Side-chain recognition of HU-beta by a two-helix minibinder

The target is the DNA-binding protein HU-beta from Streptomyces.

Target sequence: MRRMDKTGLIEETVRRAGDGGSGPSAEETERVLDALFGTLEHAGVIAEALRRGEPVTVLGFGTFHAEDSRAVLQPGRALNEYITHDLPPDRP

Starting design: SERFEQAARALEEIAVDEFLEILKELRRRGIITEEEVRQFRDDFKEGFGELLEEAAEELRKEEEAAAS

Predicted structure:
């Protein structure tokens, strides 16, 4: 299974967005990612919405919501089906 | 600030492409239909794209506030 970490994602994004000219830098790309997901110093868009009591729904993927002061991801149907069919049941 | 939007659009494209690989596997296994592949992809593109645009907009606002 191929894995893409934060650095790889940034590099691919810069390459795709900058193809043919003056696209964003790696630093600018990282700041967008950090603004979305947050850092140790700054909460991102998702965390801020959850703090306001607003679930963050990504249709087709899942919903982030707060449950007892914890952030939770509720996977959507597509993700759940993919995981379930790759794992054999281990229950009698 | 146009660069933040450019980064957001590129990130969206990459994320949609990666999610589409999952959807294609579900279609190959017969779990979802071709129409559902398109619907799930389009929904993800719109929803995740909106989140990325919000992140880019927050950065633009921060730049404007710092310049004041």
């Amino acid at each position: 299974m191929r894995r893409m970490d934060k650095t790889g994602l940034i590099e691919e994004t810069v390459r795709r967005a900058g193809d043919g000219g003056s696209g964003p830098s790696a630093e600018e790309t990282e700041r967008v990612l950090d603004a979305l997901f947050g850092t140790l110093e700054h909460a991102g868009v998702i965390a801020e919405a959850l703090r306001r009591g607003e679930p963050v729904t990504v249709l087709g993927f899942g919903t982030f919501h707060a449950e007892d002061s914890r952030a939770v991801l509720q996977p959507g149907r597509a993700l759940n089906e993919y995981i379930t069919h790759d794992l054999p049941p281990d229950r009698p | 600030s146009e660069r933040f939007e450019q980064a957001a659009r590129a990130l969206e494209e990459i994320a949609v492409d990666e999610f589409l690989e999952i959807l294609k596997e579900l279609r190959r296994r017969g779990i979802i239909t071709e129409e559902e592949v398109r619907q799930f992809r389009d929904d993800f593109k719109e929803g995740f794209g909106e989140l990325l645009e919000e992140a880019a907009e927050e950065l633009r606002k921060e730049e404007e506030a710092a310049a004041s």

The binder is a 68-residue chain with two helices joined by a loop. Its first helix lies along the target's Thr13, Arg16, Pro24 and Val32, then continues past Phe61 to Tyr82. Its second helix crosses the target's Val56 to Leu59 and finishes against Ala35 and Leu36. All structures and binding effects described here are computed predictions, not experimental findings. Each round changes the binder and compares the result with the parent sequence, the best design up to that point.

Round 1. For binding to the target, alanine 7 to valine is predicted to be neutral. This first-helix position rests on the target's Pro24 and Thr29, and valine also reaches Val32. However, binder Leu11 loses target Thr29, and binder Glu13 loses its salt bridge to target Arg16. The gain and losses may cancel, and the parent sequence stays.

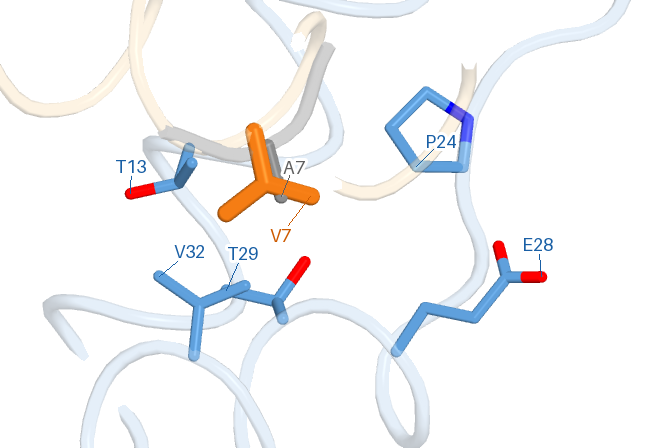
Alanine 7 to valine near target Pro24, Thr29 and Val32, with the old side chain gray, the new one orange and target residues blue. Here and below, any dashes link polar atoms that lie close in one sampled model; the description keeps to bonds found in a majority of the models.

Round 2. Alanine 10 to isoleucine has a favorable predicted effect on binding. Alanine, in the first helix, meets the target's Thr13 and Ala17; isoleucine adds Arg16 and Pro24. The larger branched side chain probably covers more nonpolar surface, outweighing binder Leu11's loss of target Leu9 and Thr13. This variant becomes the parent sequence.

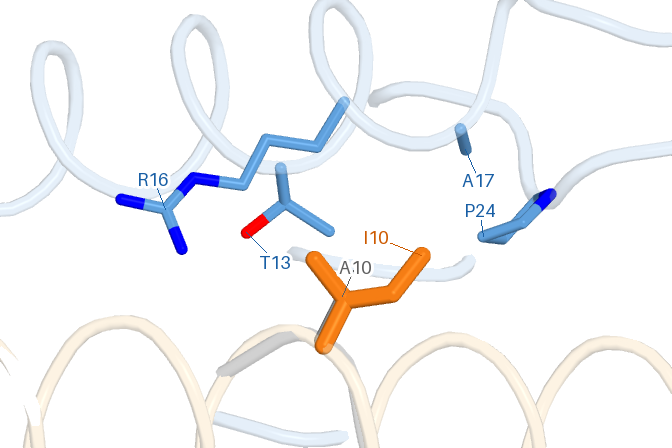
Alanine 10 to isoleucine, with target Thr13, Arg16, Ala17 and Pro24.

Round 3. Our model estimates that leucine 59 to glutamine greatly diminishes binding. The binder's leucine, late in the second helix, sits against target Arg31, Val32 and Ala35. With glutamine, the model cannot place the binder reliably, so the new contacts are unknown. A polar amide plausibly suits this largely nonpolar patch poorly. Leucine is retained.

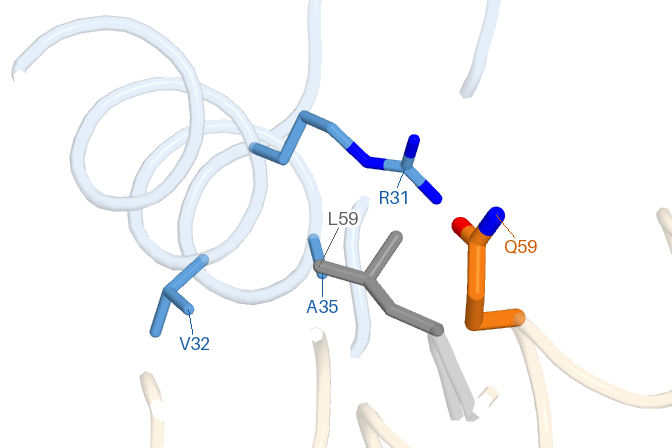
Leucine 59 to glutamine in the binder, with target Arg31, Val32 and Ala35.

Round 4. Against the parent sequence, glutamine 6 to glutamate is predicted to bind about equally. Both side chains lie on the target's Pro24, suggesting that this first-helix contact tolerates a charged tip. Binder Ala7 loses target Thr29 and binder Ile10 loses Pro24, at no evident cost. The change is not kept.

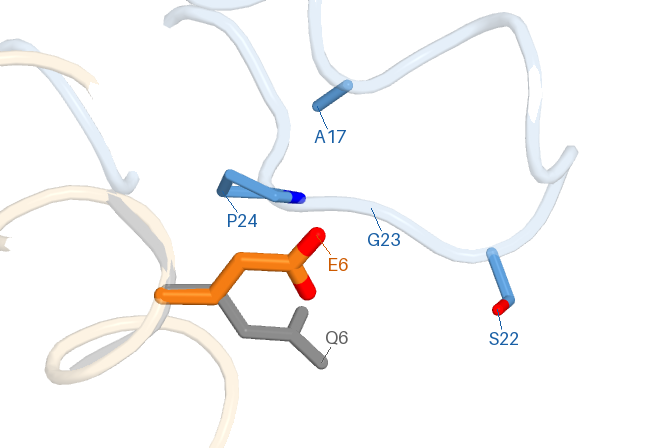
Glutamine 6 to glutamate, with target Ser22, Gly23 and Pro24.

Round 5. Phenylalanine 19 to methionine is expected to be neutral for binding. The ring, midway along the first helix, touches the target's Gly60 and Phe61. Methionine holds only Phe61, and binder Leu26 loses target Glu81. A flexible hydrophobic chain appears to be an adequate substitute, but the parent sequence is unchanged.

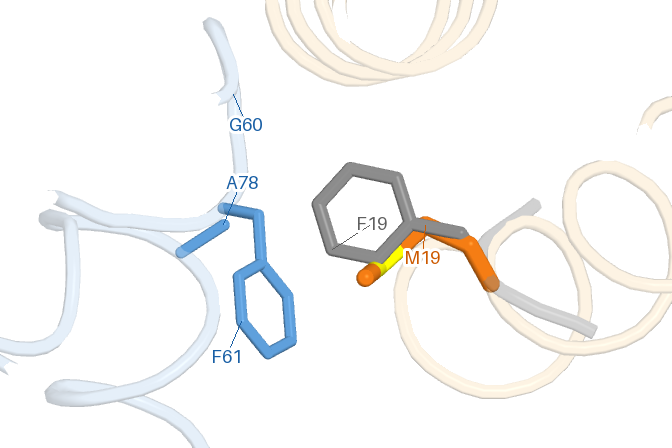
Phenylalanine 19 to methionine, with target Gly60, Phe61 and Ala78.

Round 6. The computed effect of aspartate 43 to asparagine is essentially null. Either residue in the second helix leans on the target's Leu59, so the charge seems dispensable. Binder Phe40 gains target Gly60, while binder Ile10 loses Pro24 and binder Phe44 loses its backbone hydrogen bond to target Leu59. Aspartate stays.

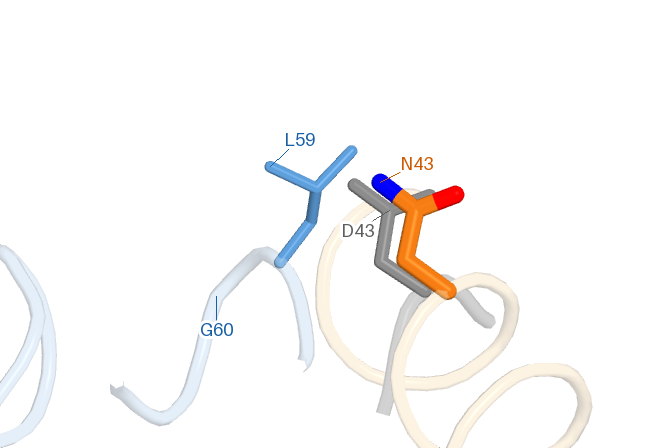
Aspartate 43 to asparagine, with target Leu59 and Gly60.

Round 7. Our model estimates that isoleucine 10 to valine, together with glutamate 36 to tyrosine, diminishes binding. Valine keeps the target's Thr13, Arg16 and Ala17 but misses Pro24. In the second helix, tyrosine trades a salt bridge with target Arg77 for packing against Ala78 and Tyr82, and several nearby contacts shift. Either the shorter side chain or the lost charge pair could be responsible. Neither change is kept.

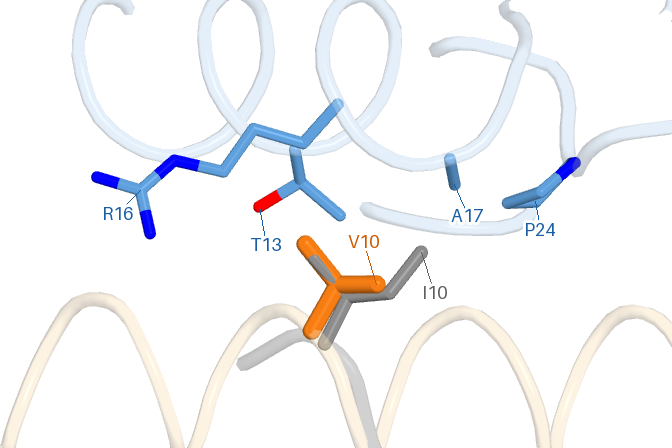
Isoleucine 10 to valine, with target Thr13, Arg16, Ala17 and Pro24.

Round 8. Compared with the parent sequence, glutamine 6 to isoleucine plus isoleucine 10 to alanine gives weaker predicted binding. Position 6 still meets the target's Pro24, but Ala10 retains only Ala17, although binder Leu11 recovers target Leu9 and Thr13. Because this reverses round 2, lost bulk at position 10 is the likelier cause. The pair is discarded.

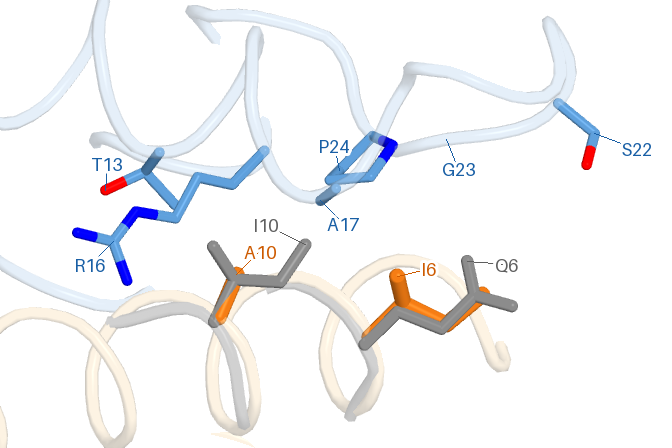
Glutamine 6 to isoleucine and isoleucine 10 to alanine, with target Thr13, Arg16, Ala17 and Pro24.

Round 9. For binding to the target, isoleucine 32 to phenylalanine is predicted to be beneficial. Isoleucine in the connecting loop makes no persistent contact, whereas the ring reaches the target's Arg77 and Ala78. Binder Phe19 also gains Ala78 and binder Phe40 gains Gly60, though binder Ala7 loses Thr29. A flat aromatic face can lie along an arginine side chain, and here it probably draws the loop into the interface. Phe32 joins the parent sequence.

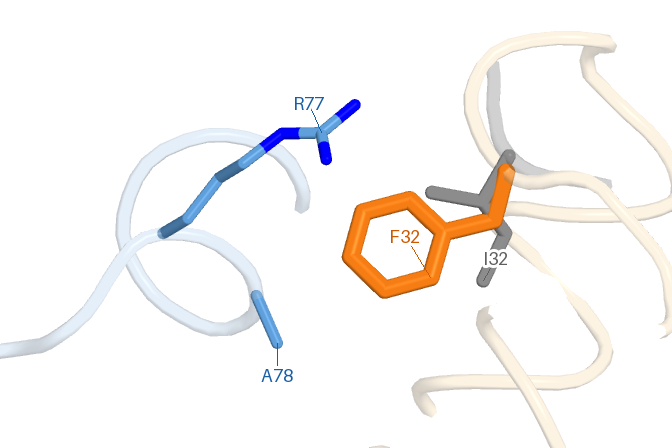
Isoleucine 32 to phenylalanine, with target Arg77 and Ala78.

Round 10. Glutamine 6 to methionine, combined with glycine 47 to serine, has a favorable computed effect. Methionine keeps the contact with target Pro24. In the second helix, glycine only grazes target Val58, while serine fits against Val58 and Leu59 and hydrogen-bonds to the backbone of Leu59. Binder Phe48 shifts from target Phe37 to Val58. The new bond is a plausible contributor, but neither change is tested alone. Both enter the parent sequence.

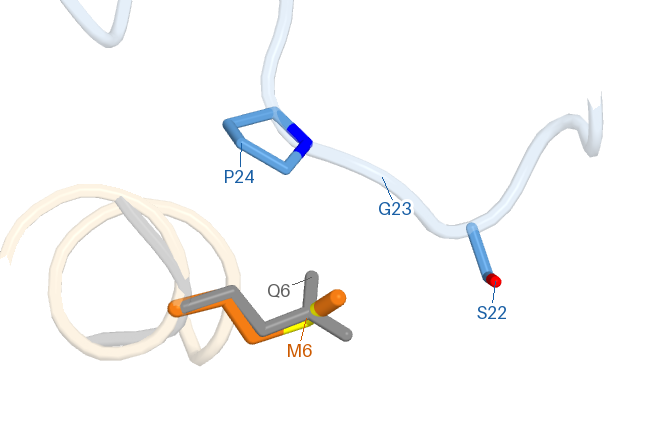
Glutamine 6 to methionine, with target Ser22, Gly23 and Pro24.

Round 11. Our model estimates that arginine 3 to lysine with glutamate 25 to aspartate leaves binding about the same. Both lie in the first helix. Lysine preserves the packing on target Ser22, Gly23, Pro24 and Glu28, but exchanges the Glu28 salt bridge for a hydrogen bond to the Gly23 backbone. Aspartate still meets target Tyr82, whose backbone loses a hydrogen bond from binder Arg29. These conservative changes are not carried forward.

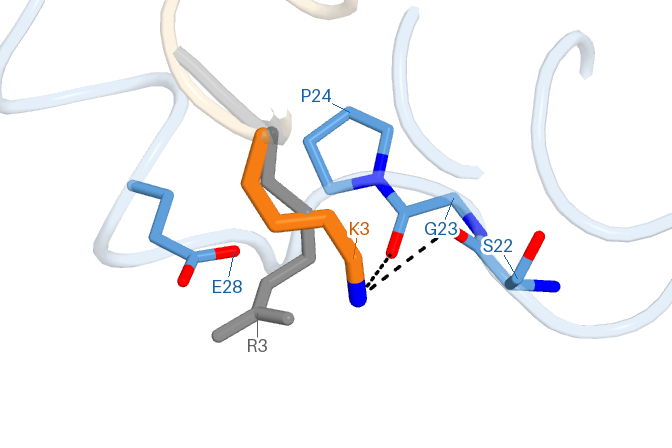
Arginine 3 to lysine, with target Ser22, Gly23, Pro24 and Glu28.

Round 12. Beside the parent sequence, isoleucine 22 to valine is roughly equivalent in predicted binding. Both branched residues rest on the target's Tyr82 from the first helix, so the extra carbon seems to add little. Isoleucine remains.

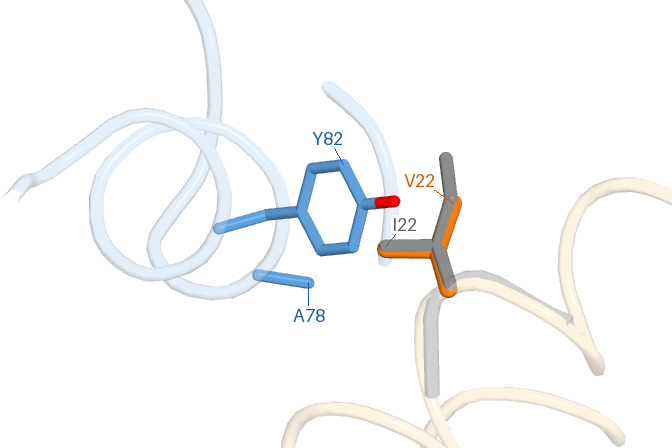
Isoleucine 22 to valine, with target Ala78 and Tyr82.

Round 13. Methionine 6 to alanine with phenylalanine 32 to isoleucine is predicted to be strongly detrimental. Alanine still touches target Pro24, but Ile32 lets go of Arg77 and Ala78, and binder Phe40 loses Gly60 and Ala78. A salt bridge from binder Arg29 to target Asp86 does not make up the difference. Round 9 points to the missing ring, although shortening position 6 may add to the loss. The parent sequence stands.

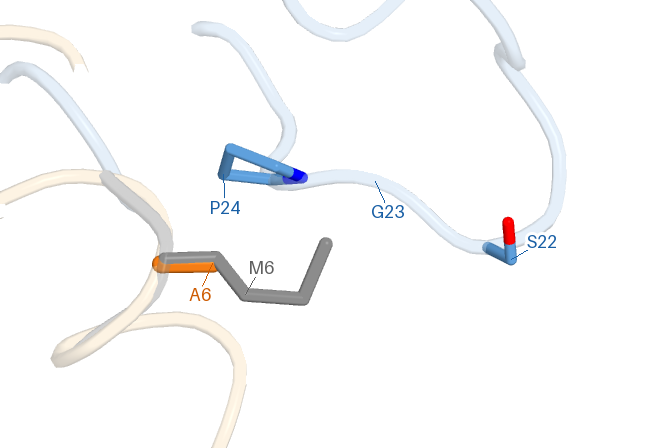
Methionine 6 to alanine, with target Ser22, Gly23 and Pro24.

Round 14. The modelled effect of arginine 3 to phenylalanine is highly unfavorable. Arginine lies along the target's Ser22 to Pro24 and pairs with Glu28, whereas the variant yields no dependable arrangement of the complex. Since lysine is tolerated without the salt bridge, the site may need a flexible, positively charged chain more than that particular bond. Arginine is kept.

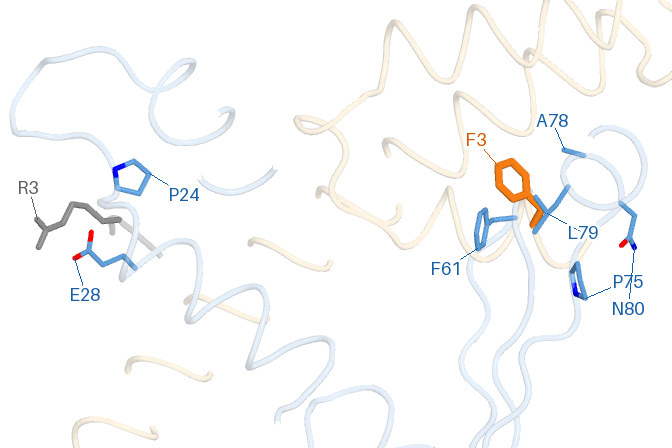
Arginine 3 to phenylalanine, with the variant laid onto the earlier design's pose and target Pro24 and Glu28 among the residues drawn.

Round 15. Our model estimates that arginine 3 to lysine plus phenylalanine 19 to tryptophan makes little difference to binding. Lysine keeps arginine's packing partners but forms no salt bridge. Tryptophan retains the target's Phe61 and Ala78 and exchanges Gly60 for Leu79. Taken with round 5, this suggests that position 19 accepts large hydrophobic residues of different shapes. Neither change is adopted.

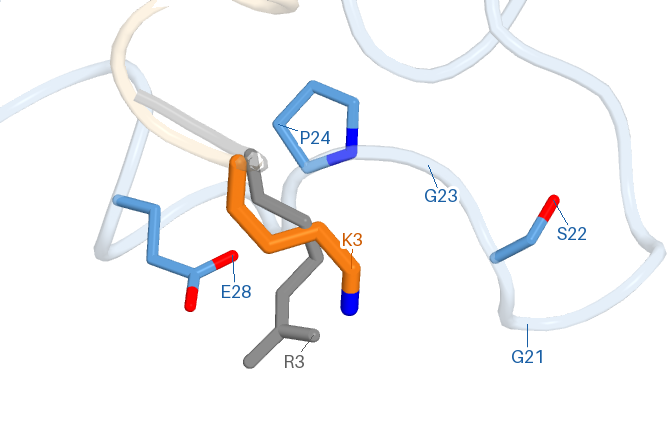
Arginine 3 to lysine, with target Gly21 to Pro24 and Glu28.

Round 16. Relative to the parent sequence, arginine 3 to lysine alone gives similar predicted binding. The packing persists, and a hydrogen bond to the backbone of target Gly23 again replaces the Glu28 salt bridge. The two basic residues thus appear interchangeable here. Arginine stays.

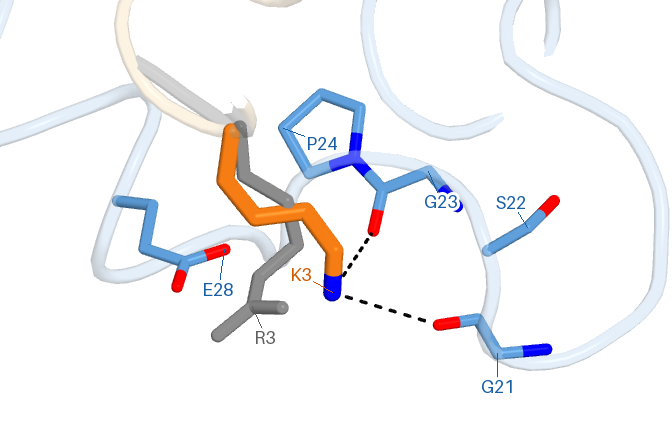
Arginine 3 to lysine as a single change, with target Ser22, Gly23, Pro24 and Glu28.

Round 17. For binding to the target, phenylalanine 40 to leucine is predicted to be detrimental. From the second helix, the ring spans the target's Gly60, Arg77 and Ala78. Leucine merely brushes target Leu59 and Gly60, so it probably lacks the reach and breadth to fill this space. Phenylalanine is retained.

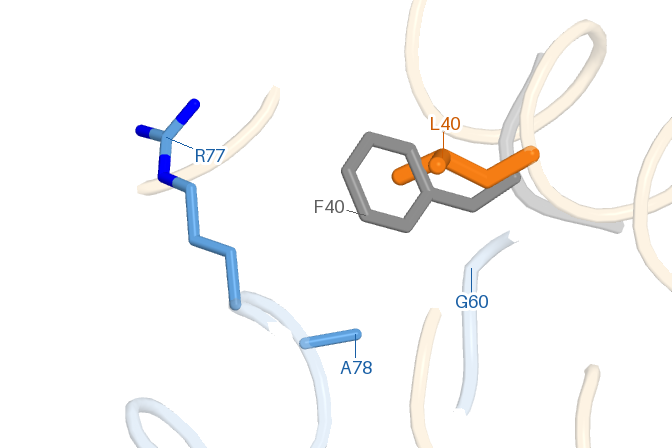
Phenylalanine 40 to leucine, with target Gly60, Arg77 and Ala78.

The best design is the parent sequence from round 10, carrying glutamine 6 to methionine, alanine 10 to isoleucine, isoleucine 32 to phenylalanine and glycine 47 to serine. It is predicted to bind far better than the starting design, and its interface is modelled with confidence.

Final design: SERFEMAARILEEIAVDEFLEILKELRRRGIFTEEEVRQFRDDFKESFGELLEEAAEELRKEEEAAAS

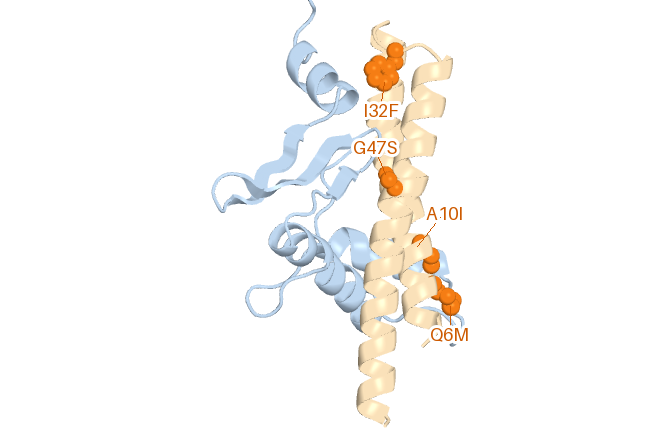
The final complex, with the target pale blue, the binder pale orange and side chains that differ from the start as orange spheres.

Against this target, the predictions favor well-fitted hydrophobic side chains at four binder positions. Isoleucine at 10 covers the target's Thr13, Arg16 and Ala17, phenylalanines at 32 and 40 cover its Arg77 and Ala78, and leucine at 59 meets its Arg31, Val32 and Ala35. Position 3 calls for arginine or lysine near target Glu28. Serine at 47, bonded to the target's backbone, and methionine at 6, on target Pro24, are favored as a pair. Binder positions 7, 19, 22 and 43 tolerate the substitutions tried.

The predictions argue against glutamine at 59, phenylalanine at 3, alanine at 10, and the smaller aliphatic residues tried in place of the rings at 32 and 40. Giving up the salt bridge from binder Glu36 to target Arg77 also warrants caution, although that change is never tested alone.